The target, a DUF1376 domain-containing protein: MVATRKKKADIWMPLYVSDYLAATMHLSAEQHGAYLLLLMVAWKSEGRLPNDPVQLQAISRLNPVRWKANEAALKAFFFVTSEYWINNRLREELAKANRITEAKARSGRKGAAARWQIDGERMPN

The starting design, a 65-residue minibinder: SELMEKLKKLVKEVVEEFKKKGREKDGKNFVETVEAFLKSIDQGNEAGIKFLIDNAKSQLKEVRQ

A model of the two together, with the target as the first chain:
């Protein structure tokens, strides 16, 4: 479904370098890669991932053997329920990003609404 | 350590808030997550403990809303 509100969160995700490095000092390069992939997909998915090993393996690009070896270390960064792996810090940042994007879109829409009728079908050019 | 005491206090608060909301399973799950993370880091990893503290603060905010 084409949503009337397109979130800029799909374009970029804030990564606080110092915070990330500090919290992940114990991770291997493989775990960093998997963790970042999980975070980026969660960012695009309202801060949560399906609690489904097959989907998580596909997202993190770990085969079943590597997933089993790394699952515990990755899982520890999330609040896990029967349905989801949730990152509440990420949900807070997503909510902040969406609020700012909506405020800017609302402001720009007010100005564009005054001229909307003239430019509507020619905007693709 | 002082960071560990802060963490223990926050985890206790999160568990109590989950209990108040009838979400005891989520509280147990949260404790297990904290314990798993602590097991994955060295005892002197203050940055890891600070991450858990920040995570607990975020969880507390979520459960209270």
């Amino acid at each position: 479904m084409v949503a009337t509100r397109k979130k800029k969160a799909d374009i970029w995700m804030p990564l606080y370098v110092s915070d990330y490095l500090a919290a992940t000092m114990h991770l291997s390069a493989e775990q960093h890669g998997a963790y970042l992939l999980l975070l980026m997909v969660a960012w695009k998915s309202e801060g949560r991932l399906p609690n489904d090993p097959v989907q998580l393996q596909a997202i993190s690009r770990l085969n079943p053997v590597r997933w089993k070896a790394n699952e515990a270390a990755l899982k520890a960064f999330f609040f896990v329920t029967s349905e989801y792996w949730i990152n509440n810090r990420l949900r807070e940042e997503l909510a902040k990003a969406n609020r700012i994007t909506e405020a800017k879109a609302r402001s720009g829409r007010k100005g564009a609404a005054a001229r909307w009728q003239i430019d509507g079908e020619r905007m693709p050019n | 350590s002082e960071l560990m005491e802060k963490l223990k206090k926050l985890v206790k608060e999160v568990v109590e808030e989950f209990k108040k909301k009838g979400r005891e399973k989520d509280g147990k799950n949260f404790v297990e997550t904290v314990e798993a993370f602590l097991k994955s880091i060295d005892q002197g990893n203050e940055a890891g403990i600070k991450f858990l503290i920040d995570n607990a603060k975020s969880q507390l905010k979520e459960v209270r809303q």

The site on the target took in helical residues A22, A23, A72, A73, K75 to F77, N88, R91 and E92, along with loop residues M25, H26 and F78 to T81. The binder gathered F18, D26, F30 and Q59 around target F79, laid F37 and F51 against target F77, and reached target N88 and E92 with the end of helix 3. All structures here were computed, and every effect on binding is a prediction drawn from a modelled interface rather than a measurement. Each round mutated the best design so far, called the template.

Round 1 made E62R in binder helix 3, where the glutamate had rested against target N88. Relative to the template, the variant greatly reduced predicted binding. No reliable pose emerged, so the arginine's contacts were unknown, but reversing the charge near target R91 may have introduced repulsion.

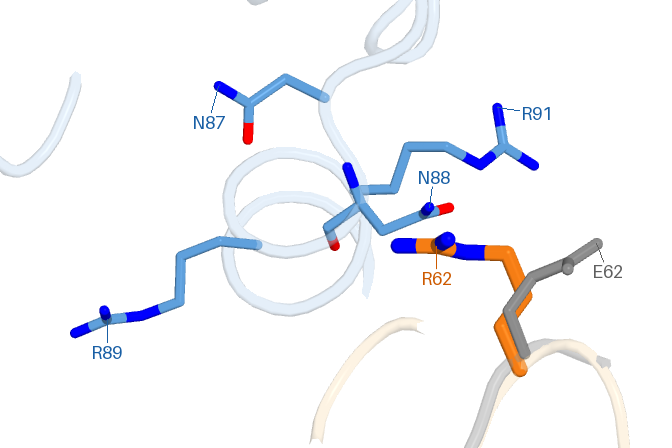
E62R laid onto the template's pose, with the old side chain in gray, the new one in orange and target N87, N88, R89 and R91 in blue. In every panel, a dashed line is a polar contact in that particular model; some don't hold up in repeat predictions, and the text doesn't count them.

Round 2 combined F37L and S58N. Binder F37, in helix 2, had touched target H26, A76 and F77, while S58, in helix 3, had met target N88 and hydrogen-bonded to E92. The pair seemed to leave predicted affinity far lower. The binder could not be placed with confidence. Leucine lacks phenylalanine's broad, flat face, though either mutation could have been responsible.

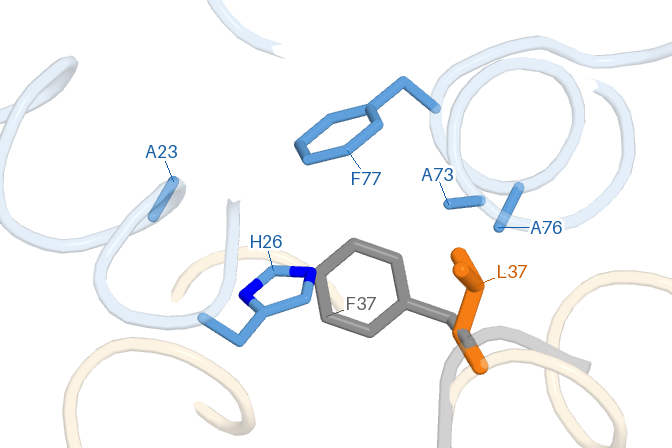
F37L laid onto the template's pose, among target A23, H26, A73, A76 and F77.

Round 3 evaluated F37N with I41L, replacing the same ring and a binder loop isoleucine that had also leaned on target H26. The result was modelled as a much looser binder than the template. Its placement was uncertain, but a small polar amide would plausibly cover target A76 and F77 poorly.

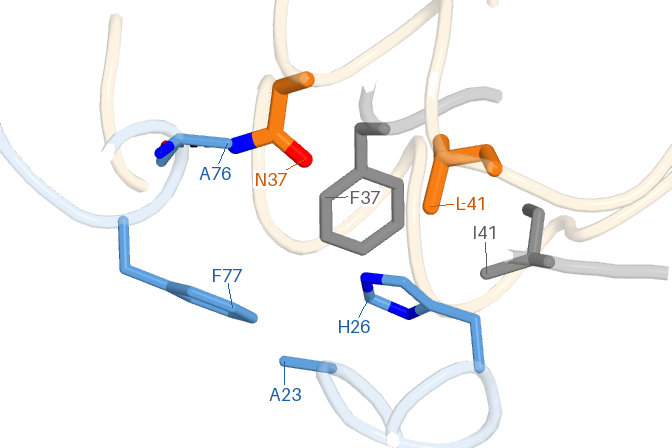
F37N and I41L beside target A23, H26, A76 and F77.

Round 4 paired Q59F with E62G in helix 3. Binder Q59 had lain against target F79 and hydrogen-bonded to N88, which binder E62 also touched. These mutations sharply reduced computed binding and left no dependable pose. Phenylalanine cannot supply the glutamine's hydrogen bond, and glycine both removes a side chain and tends to loosen helices, so each may have contributed.

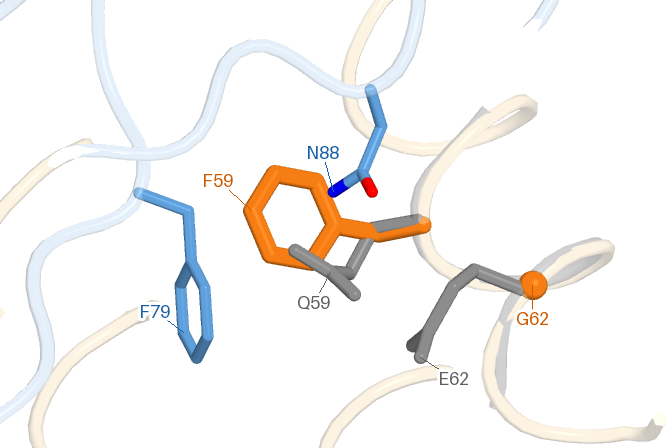
Q59F and E62G laid onto the template's pose, near target F79 and N88.

Round 5 tried E62I, again replacing the glutamate beside target N88. This appeared to leave predicted affinity lower. The contacts were unresolved, but isoleucine branches close to the backbone and may have fitted this spot awkwardly. It adds no positive charge, perhaps explaining why the loss was milder than with arginine.

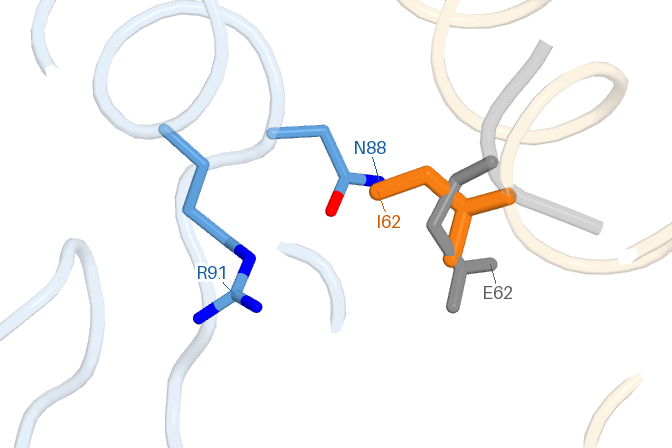
E62I beside target N88 and R91.

Round 6 tested A47F in helix 3, where the alanine had sat against target A22. The resulting binder was expected to hold far more loosely than the template. With no trustworthy pose, the cause could only be inferred: two alanines in contact suggest a close approach, with little room for a ring.

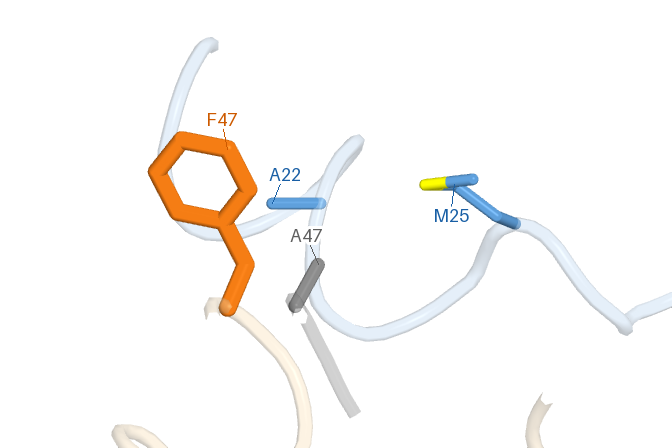
A47F beside target A22 and M25.

Round 7 brought F37M and S58W, changing the ring on target H26, A76 and F77 and the serine bonded to target E92. Their predicted effect was a large drop in binding, and the complex was poorly defined. Flexible methionine may have been a weak substitute for the ring, or tryptophan too bulky for the serine's place.

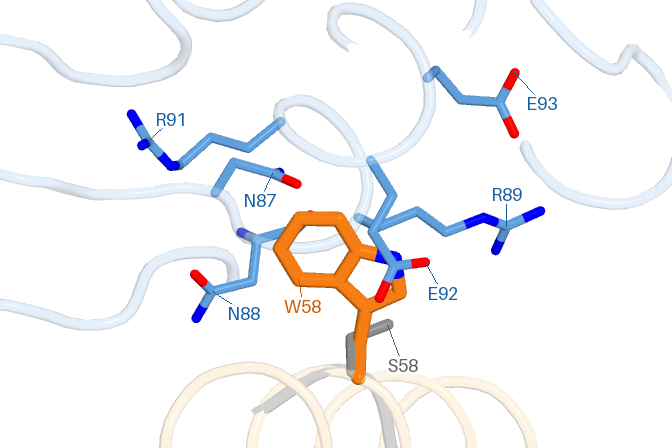
S58W laid onto the template's pose, with target N87, N88, R89, R91, E92 and E93.

Round 8 joined S40L in helix 2 with E62Y. Binder S40 had only grazed target H26, and E62 had contacted target N88. Together they seemed to leave predicted affinity far higher, and the variant became the template. L40 now settled against target A73, and Y62 lay along target N88 and R91, although binder S58 no longer pressed on N88. Leucine suits a small nonpolar neighbor, while a tyrosine ring can lie flat against amide and guanidinium groups. Neither mutation was tested alone, so the gain belonged to the pair.

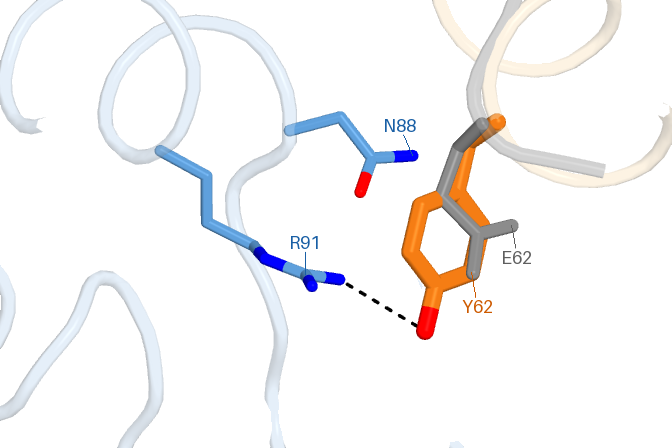
E62Y beside target N88 and R91.

Round 9 evaluated T33Q with Q59G. Binder T33, in helix 2, had touched target A76, and Q59 had bridged target F79 and N88. The variant was predicted to bind much more loosely than the new template, and no clear pose was found. Glycine could not have kept that bridge, and the longer glutamine at 33 may have crowded the target.

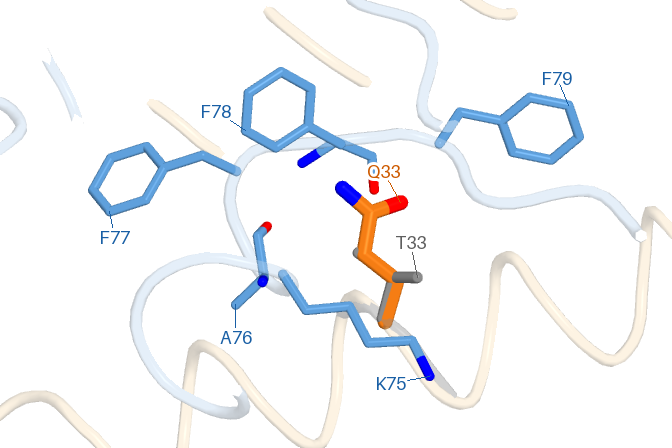
T33Q laid onto the template's pose, facing target K75 through F79.

Round 10 made N55G and K61Y in helix 3, whose old side chains had merely brushed target R89 and E92, respectively. The combination greatly reduced modelled binding and left the binder's position in doubt. Such faint contacts did not explain the loss, though glycine in mid-helix may have destabilized the binder itself.

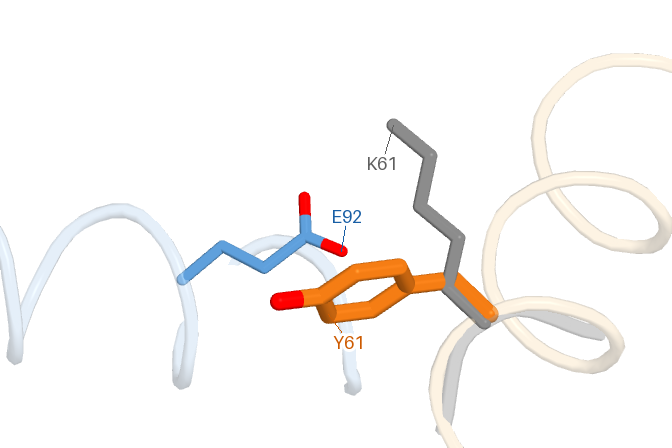
K61Y laid onto the template's pose, near target E92.

Round 11 introduced N29L in helix 2, where the asparagine had hydrogen-bonded to the backbone of target V80. This appeared to leave computed affinity lower. The leucine only skimmed target F79, V80 and T81, so it probably gave up a polar bond to the loop and gained little packing in return.

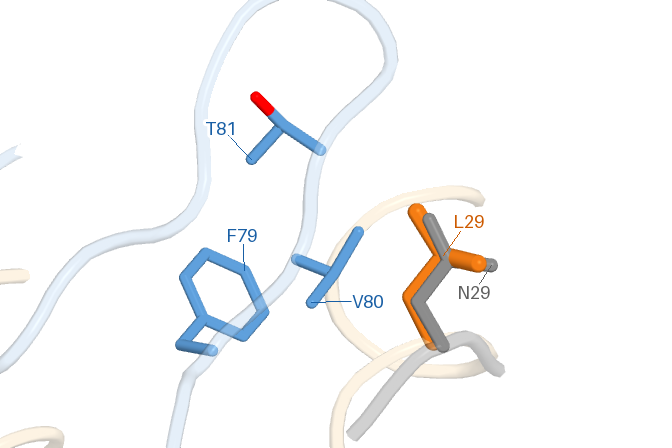
N29L beside target F79, V80 and T81.

Round 12 tested F51L with S58E in helix 3. Binder F51 had nestled against target A23 and F77, and S58 had bonded to target E92. The result was a far looser binder in the prediction, with no settled pose. Leucine may have underfilled the ring's space, and glutamate may have been repelled by target E92.

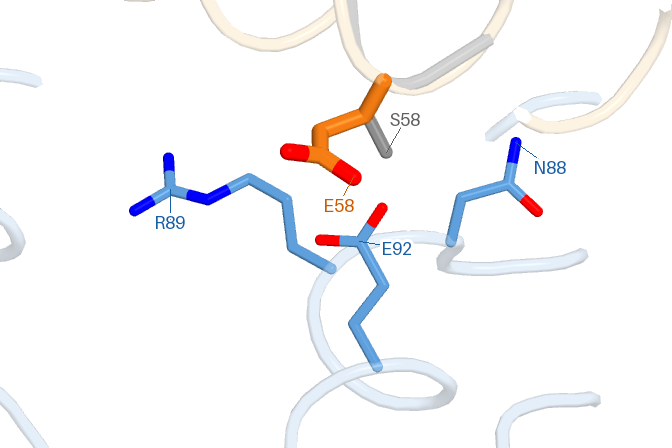
S58E laid onto the template's pose, near target N88, R89 and E92.

Round 13 combined F37L and A47Y, at the binder's contacts with target H26, A76 and F77 and with target A22, respectively. Relative to the template, they cut predicted binding steeply. New contacts could not be assigned, but the result echoed earlier rounds that removed the ring at 37 or added one at 47.

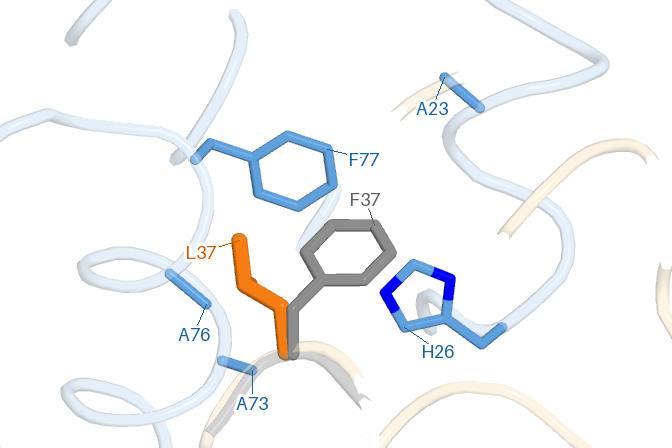
F37L laid onto the template's pose, surrounded by target A23, H26, A73, A76 and F77.

Round 14 made A36T in helix 2, where the alanine had made no consistent contact with the target. This seemed to leave predicted affinity higher, and T36 joined the template. The threonine reached target A72, suggesting that a modestly larger side chain closed a gap at the edge of the interface.

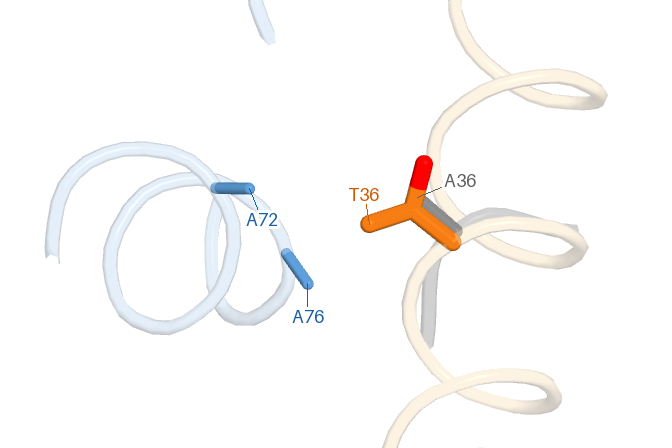
A36T beside target A72 and A76.

Round 15 evaluated T33N with F37Y. Binder T33 had rested on target A76, and F37 on target H26, A76 and F77. The variant was modelled as a tighter binder than the template and replaced it. N33 touched target K75 and A76 and hydrogen-bonded to the backbone of K75 and F78. Y37 kept the ring's contacts and added a hydrogen bond to the backbone of target A23. Both apparently gained polar anchors while preserving packing, though their separate contributions were unknown.

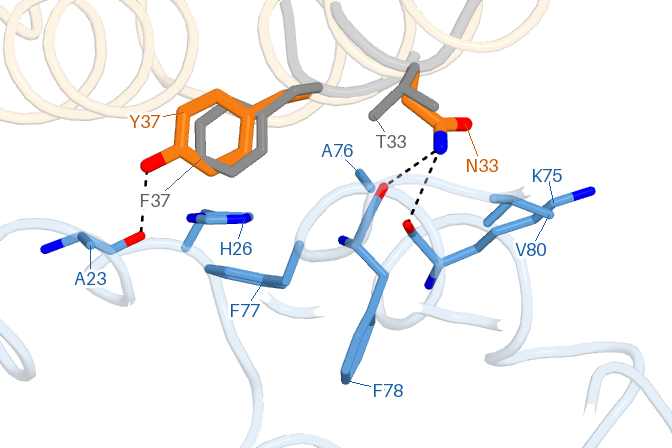
F37Y and T33N among target A23, H26, K75, A76, F77, F78 and V80.

Round 16 tried S58A, removing the hydroxyl that had bonded to target E92. It did essentially nothing to predicted binding, and the template kept its serine. The alanine made only glancing contact with target N88, R89 and E92. The hydrogen bond was probably worth little, perhaps because water could satisfy the glutamate equally well.

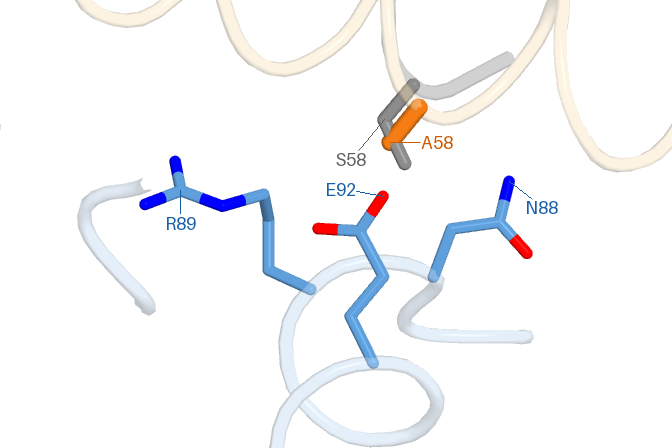
S58A beside target N88, R89 and E92.

The best design was the template from round 15, carrying T33N, A36T, F37Y, S40L and E62Y, and it was predicted to bind far better than the starting design. Its sequence: SELMEKLKKLVKEVVEEFKKKGREKDGKNFVENVETYLKLIDQGNEAGIKFLIDNAKSQLKYVRQ

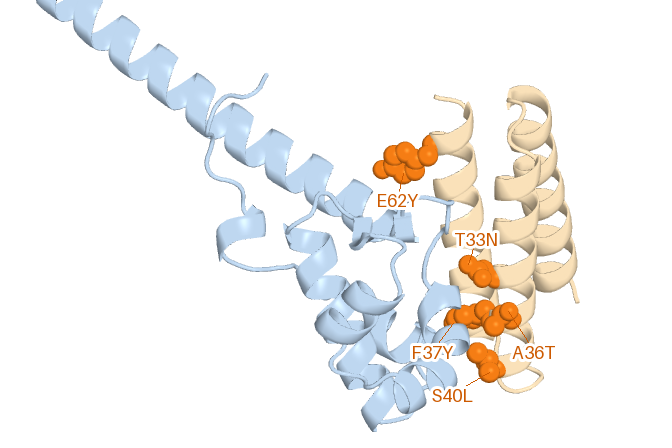
The whole final complex, with the target in pale blue, the binder in pale orange and the side chains that differ from the start as orange spheres.

Against this target, the predictions favored a binder whose helix 2 covered the target's alanines and bonded to its backbone. That meant threonine at binder position 36 against target A72 and A76, leucine at 40 against target A73, and asparagines at 29 and 33 for the backbone between target K75 and V80. They also favored aromatic rings: tyrosine at 37 over target H26, A76 and F77, phenylalanine at 51 on target A23 and F77, and tyrosine at 62 along target N88, R91 and E92. Binder F18, D26 and Q59 remained around target F79, with Q59 also bonding to target N88, while either serine or alanine served at 58. The preferences at 33, 37, 40, 51 and 59, and for tyrosine at 62, rested on paired mutations and were therefore less certain.

Single mutations argued against a bulky ring at binder position 47, leucine at 29, and arginine or isoleucine at 62. More tentatively, the predictions for pairs disfavored losing the ring at 37 or 51, enlarging the side chain at 58, and putting glycine into helix 3.